Biochemist: What is the target, and where is the site?

Structural biologist: It is a DUF1062 domain-containing protein from Anaerocolumna, possibly just one domain of it. The site spans strands, helices and adjoining loops. Every structure here is a prediction, and each effect on binding is a computed judgment of the modelled interface, not a measurement.

Biochemist: The target sequence is: MQKTILWEIVPLNQPTITKNCSKCSTKCTFITTGNFRINANQSKVDVWLIYQCRKCKTTWNMSILSRVNPTSIPPDLYRKFLCNDEELARKYAFDANIHAQNNVNLDYEEVEYEVSGDIIRLTDLNESIQVQLRSNYPMDIRVDKILSRKLGISRSSIKRLGLCGKIIINNEKEIWKTTLCNDLIITILP

The starting minibinder, 66 residues long, is: GDEAQIRRDTRNNLIWGFQYYLQQPPDELSDEDKKEMRDLIKLLEAHPEGDPEVQKKAKEKLKAQN

This is the structural model for those sequences.
């Protein structure tokens, strides 16, 4: 019987953005502070997620909500903005659509992550195994890097195993080019 | 610098949050809760540059309202 295990990708930090910094007069990396800014009056609310230039610490505010009626915001959501809820800030920090609406793109190059789940030792493999690879956050991370880290072998070894049919991803031909965009099923043959 | 600005923004968020609850209180908000929120607003206002301990106390009160 074919064994199936779950590997979950858990990010340890957030993506960054690259944009012109007026104070540094050049393109700089901006990192999320995990803090929201709220401007409110009797009739309208604005909410931003605050970013900082890594070099000079000047801030840039990414728009989350613009000129909304405060009564249209679910009370639980509003409380999370007010308290700088860590999970909510992380959710927005990984939200590619809201970044695109602010004319910036996410950069995943410096995202650190863990891969949770059972260890597979290739030398001990007696039967085929399926790995379900999941993440609660959308990330543009190469699957061969994840496999290399979790299996403890080089990315060139991952490519060789893919070429000889010992590692298969959803019937994809070029597993060494696959990125994590949806749930993936990886089959590893003995 | 920008750390001070983030601290001031957090202070202002908390003041606004308590003022919002006091203007449109949910049915289960007790008179004791309303008094504590008014006291927290005064305490937050007493520190224009933001005080981390006051802000921690205020955040705990807001989280308890769920």
């Amino acid at each position: 019987m074919q064994k199936t295990i779950l590997w979950e990708i858990v990010p340890l930090n957030q993506p960054t953005i690259t944009k012109n910094c007026s104070k540094c007069s050049t393109k700089c990396t901006f990192i999320t502070t995990g803090n929201f800014r709220i401007n409110a009056n009797q009739s309208k609310v604005d909410v931003w997620l605050i970013y900082q230039c890594r070099k000079c610490k000047t801030t840039w505010n990414m728009s989350i909500l613009s000129r909304v009626n405060p009564t249209s915001i679910p009370p639980d959501l509003y409380r999370k903005f007010l308290c700088n809820d860590e999970e909510l800030a992380r959710k927005y920090a990984f939200d590619a659509n809201i970044h695109a609406q602010n004319n910036v793109n996410l950069d995943y190059e410096e995202v650190e992550y863990e891969v949770s789940g059972d260890i597979i030792r290739l030398t001990d493999l007696n039967e085929s195994i399926q790995v379900q690879l999941r993440s609660n956050y959308p990330m543009d991370i190469r699957v061969d890097k994840i496999l290399s880290r979790k299996l403890g072998i080089s990315r060139s070894s991952i490519k060789r195993l893919g070429l000889c049919g010992k590692i298969i991803i959803n019937n994809e031909k070029e597993i060494w080019k696959t990125t994590l965009c949806n749930d993936l099923i990886i089959t590893i043959l003995p | 610098g920008d750390e001070a600005q983030i601290r001031r923004d957090t202070r202002n968020n908390l003041i606004w949050g308590f003022q919002y609850y006091l203007q449109q209180p949910p049915d289960e908000l007790s008179d004791e809760d309303k008094k504590e929120m008014r006291d927290l607003i005064k305490l937050l206002e007493a520190h224009p540059e933001g005080d981390p301990e006051v802000q921690k106390k205020a955040k705990e009160k807001l989280k308890a309202q769920n």

What does K59T do in the binder's third helix?

Structural biologist: The starting binder has no reliable placement, so K59 has no assignable contacts. Predicted binding is about the same, and the placement stays uncertain.

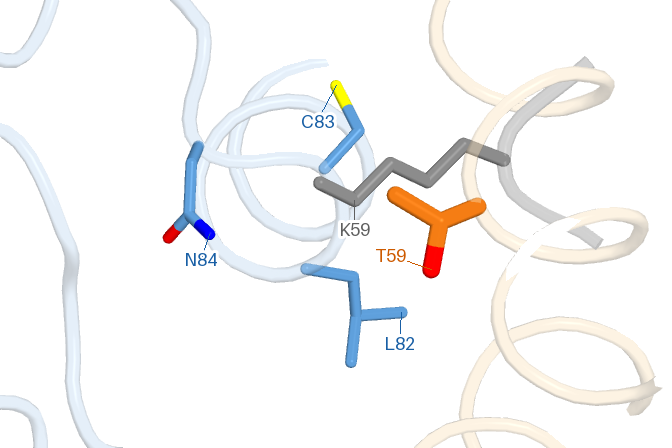
K59T near target L82, C83 and N84, with the old side chain gray, the new one orange and target residues blue. In every panel, a dashed line is a polar contact in that particular model; some don't hold up in repeat predictions, and the text doesn't count them.

Biochemist: And I6A+Y21D, in the first helix?

Structural biologist: Neither original residue has known partners. The mutant underperforms in silico, still without a settled pose. Losing hydrophobic surface may hurt, but the replacements cannot be separated.

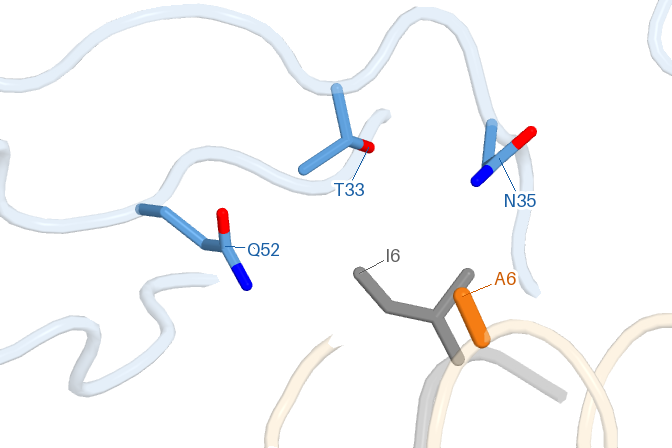
I6A with target T33, N35 and Q52.

Biochemist: What about I6N+L62Q?

Structural biologist: Two aliphatic residues with undefined contacts become amides. Predicted affinity falls, and no dependable pose emerges to explain why.

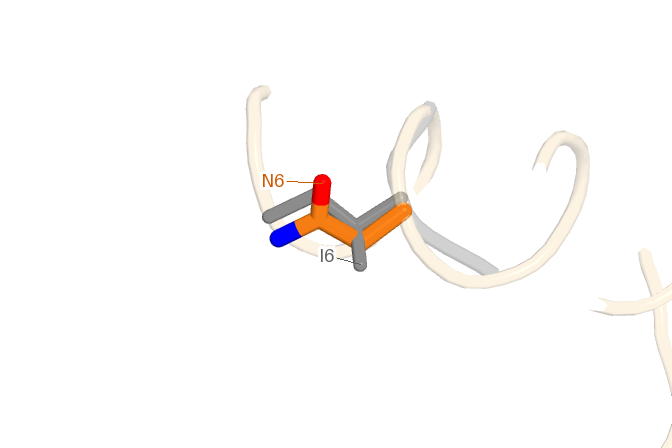
I6N, with the old binder laid onto the new pose and no target residue close enough to draw.

Biochemist: Does N13V change anything?

Structural biologist: N13's partners are likewise unresolved. Predicted binding is weaker, with the pose still in doubt. Valine cannot hydrogen-bond through its side chain, which may matter.

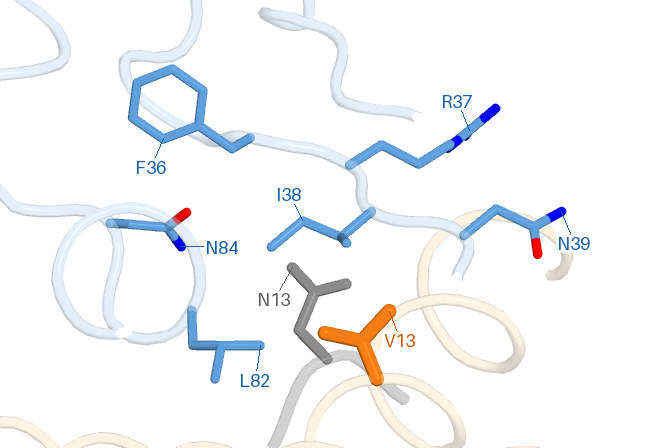
N13V with target F36, R37 and I38.

Biochemist: How does D2N+Y20F fare?

Structural biologist: It removes a charge and a hydroxyl, neither with a known partner. Predicted affinity holds about level and the pose remains uncertain, so the starting design is still the parent sequence.

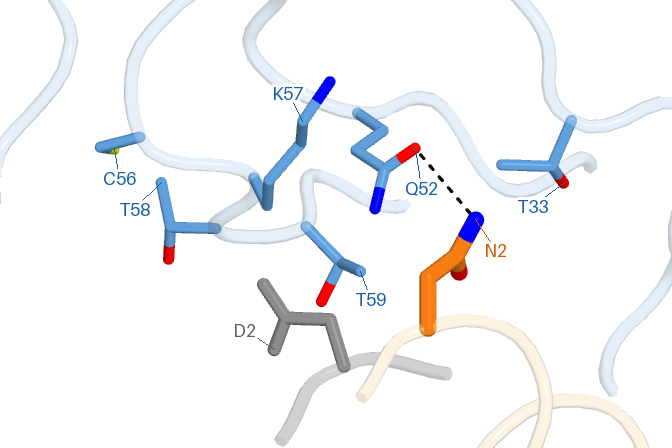
D2N with target K57, T58 and T59.

Biochemist: What about Q65M?

Structural biologist: Q65 lies in the binder's terminal loop, its contacts unknown. This mutant outperforms in silico and becomes the parent sequence. A credible pose appears, yet M65 only grazes target R79, too little to explain the gain.

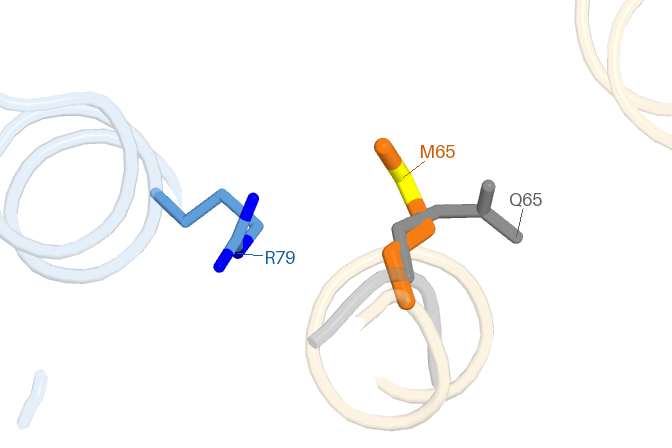
Q65M beside target R79.

Biochemist: And Q5E on that background?

Structural biologist: Q5, in the first helix, has no consistent target contact. Predicted affinity is lower, although E5 forms a salt bridge with target R37 and a hydrogen bond to target T59. Perhaps these do not repay the cost of stripping water from a carboxylate.

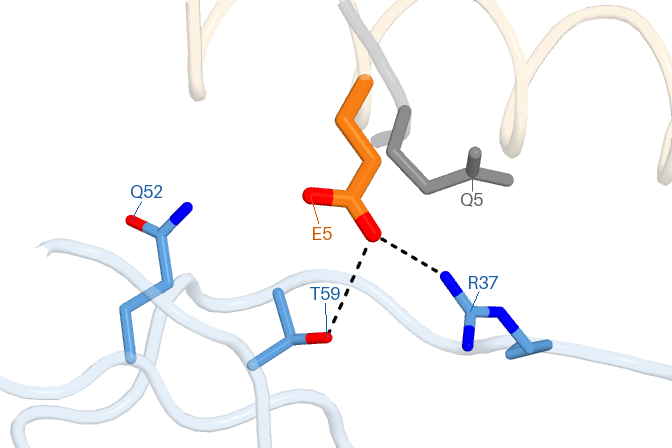
Q5E with target R37, Q52 and T59.

Biochemist: What happens with D9A+Y20E?

Structural biologist: D9 rests against target R37 in a salt bridge, and Y20 lies against target Y78. Predicted affinity rises, so both replacements enter the parent sequence. A9 just brushes R37 and I50, and E20 hardly reaches Y78. Elsewhere, binder Q5 gains a hydrogen bond to target T59, while binder G17's backbone hydrogen-bonds to Y78 and binder Y21 settles against that ring. Binder D2 leaves target T58 and T59. The helix may be seating differently, but this mutant alone cannot assign credit.

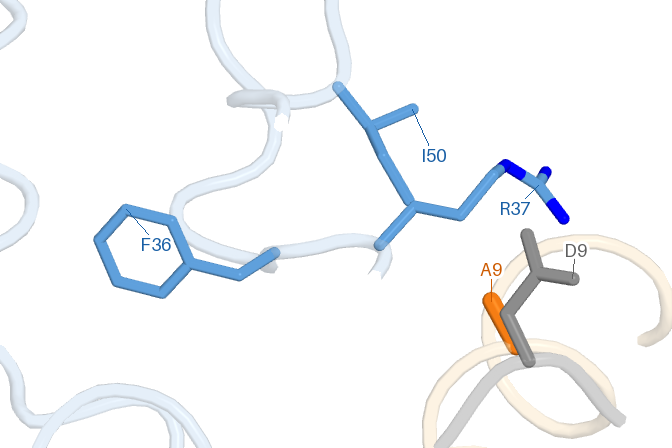
D9A with target F36, R37 and I50.

Biochemist: What does G17S do?

Structural biologist: G17 makes that backbone hydrogen bond to target Y78. The mutant is predicted to bind far more weakly, and the pose becomes unreliable. Probably even a small side chain obstructs the helix's close approach to the ring.

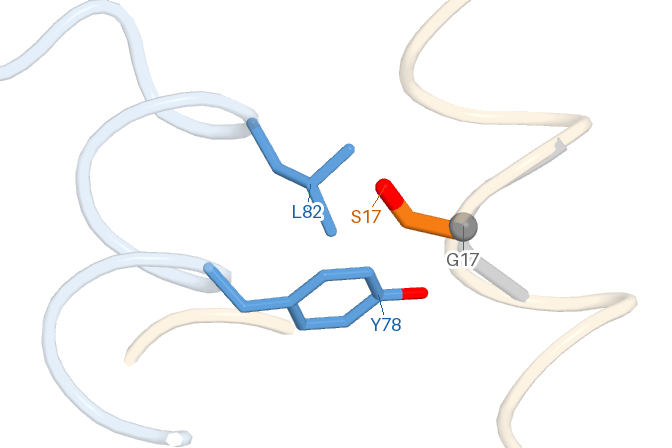
G17S laid onto the earlier design's pose, with target Y78 and L82.

Biochemist: And A9N?

Structural biologist: A9 lightly touches target R37 and I50. Predicted binding is weaker. N9 leans on R37 and hydrogen-bonds to the backbone of target F36, but binder Q5 loses its bond to target T59. The added bulk may shift the helix.

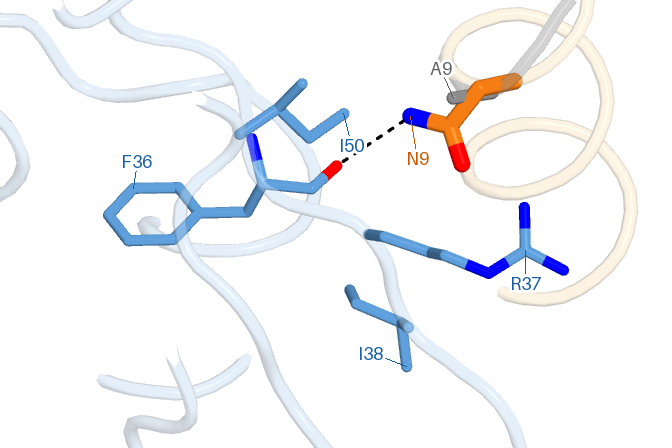
A9N with target F36, R37, I38 and I50.

Biochemist: What about E20Y?

Structural biologist: E20 only skims target Y78. With tyrosine restored, predicted affinity is higher, and this becomes the parent sequence. Y20 lies against target P70 and Y78, whose rings likely suit an aromatic neighbor better than a carboxylate. The binder now differs from the Q65M mutant only by D9A, so the earlier gain traces to alanine.

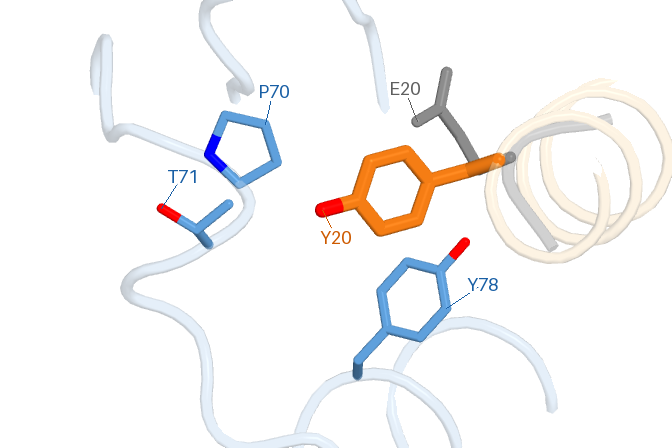
E20Y with target P70, T71 and Y78.

Biochemist: How does A9Q compare?

Structural biologist: A9 still has only its glancing contact with target R37 and I50. The mutant underperforms in silico. Q9 rests on R37 and hydrogen-bonds to it, but binder Q5 lets go of target T59, and binder W16 of target L82. Aspartate, asparagine and glutamine all engage R37 yet trail alanine, suggesting that staying small matters more.

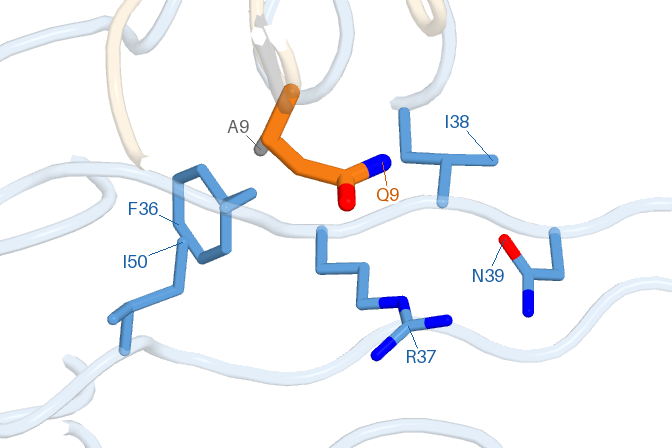
A9Q with target R37, I38 and I50.

Biochemist: And N13A+K59H?

Structural biologist: N13 hydrogen-bonds to the backbone of target F36 and I38 and nestles against R37 and I38. Binder K59 lies on target C83. Predicted affinity falls sharply, and no trustworthy pose remains. Losing the amide's grip on the strand is a plausible cause, consistent with N13V, but K59H may contribute.

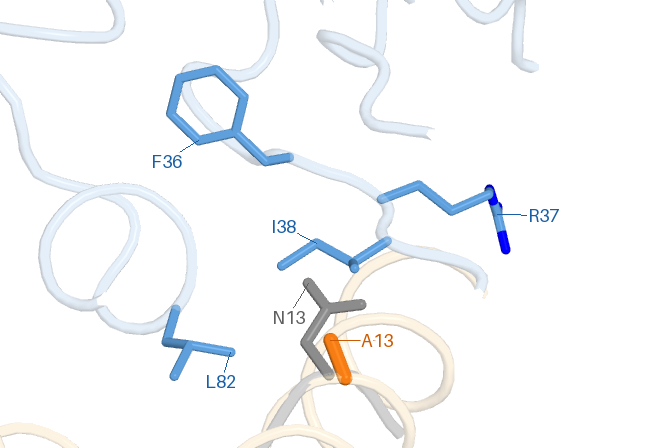
N13A laid onto the earlier design's pose, with target F36, R37 and I38.

Biochemist: What does I6L do?

Structural biologist: I6 sits against target T33 and N35. Predicted binding is essentially unchanged, so the parent sequence keeps isoleucine. L6 retains those neighbors and also reaches target I50. Either aliphatic shape apparently fits.

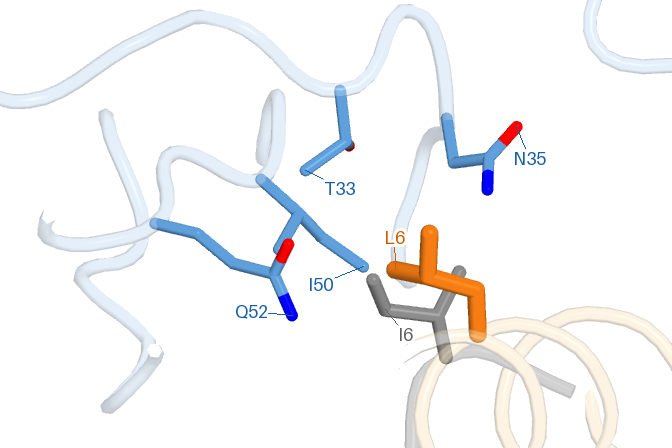
I6L with target T33, N35 and I50.

Biochemist: And Y20H+L62F?

Structural biologist: Y20 covers target P70 and Y78, while L62, in the third helix, meets target L82 and C83. Predicted binding is much weaker, and the placement turns uncertain. Histidine offers less hydrophobic surface and phenylalanine may crowd its neighbors. Either could be responsible.

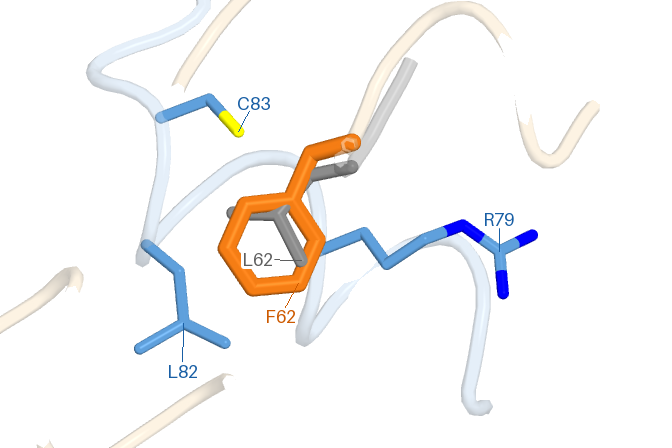
L62F with target R79, L82 and C83.

Biochemist: Which design comes out best overall?

Structural biologist: The one carrying D9A+Q65M. It has a confidently modelled interface and is predicted to bind far more tightly than the start.

Its sequence is: GDEAQIRRATRNNLIWGFQYYLQQPPDELSDEDKKEMRDLIKLLEAHPEGDPEVQKKAKEKLKAMN

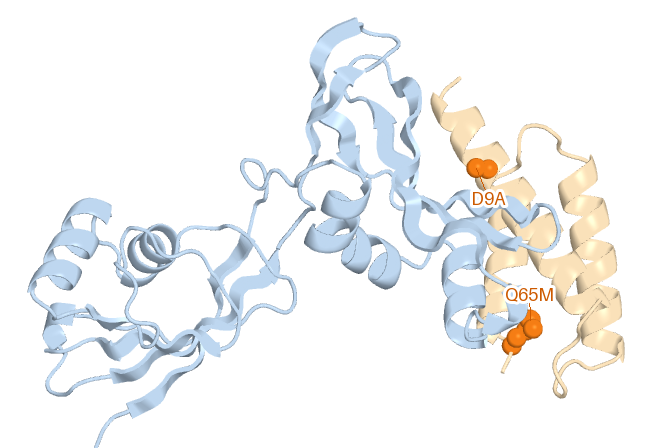
The final complex, target pale blue and binder pale orange, with side chains that differ from the start as orange spheres.

Biochemist: So what does this target want from a binder?

Structural biologist: The predictions favor a closely seated first helix. Along the target's strands, that means a neutral amide at binder position 5, an aliphatic residue at 6, alanine at 9 and asparagine at 13 to engage the backbone. Near target Y78, they favor glycine at 17 and tyrosine at 20, with binder Y21 alongside.

Binder W16 spreads across target I38, A40, V45, Y78 and L82, and binder T10 hydrogen-bonds to target N84, though neither is varied. From the third helix, K59, L62 and K63 gather on target C83. Methionine at 65 is favored for unclear reasons.

The predictions argue against a side chain at 17, larger polar residues at 9, glutamate at 5 or 20 and, less certainly, losing the amide at 13. Above all, they discourage chasing target R37, since every variant that bonds to it underperforms in silico.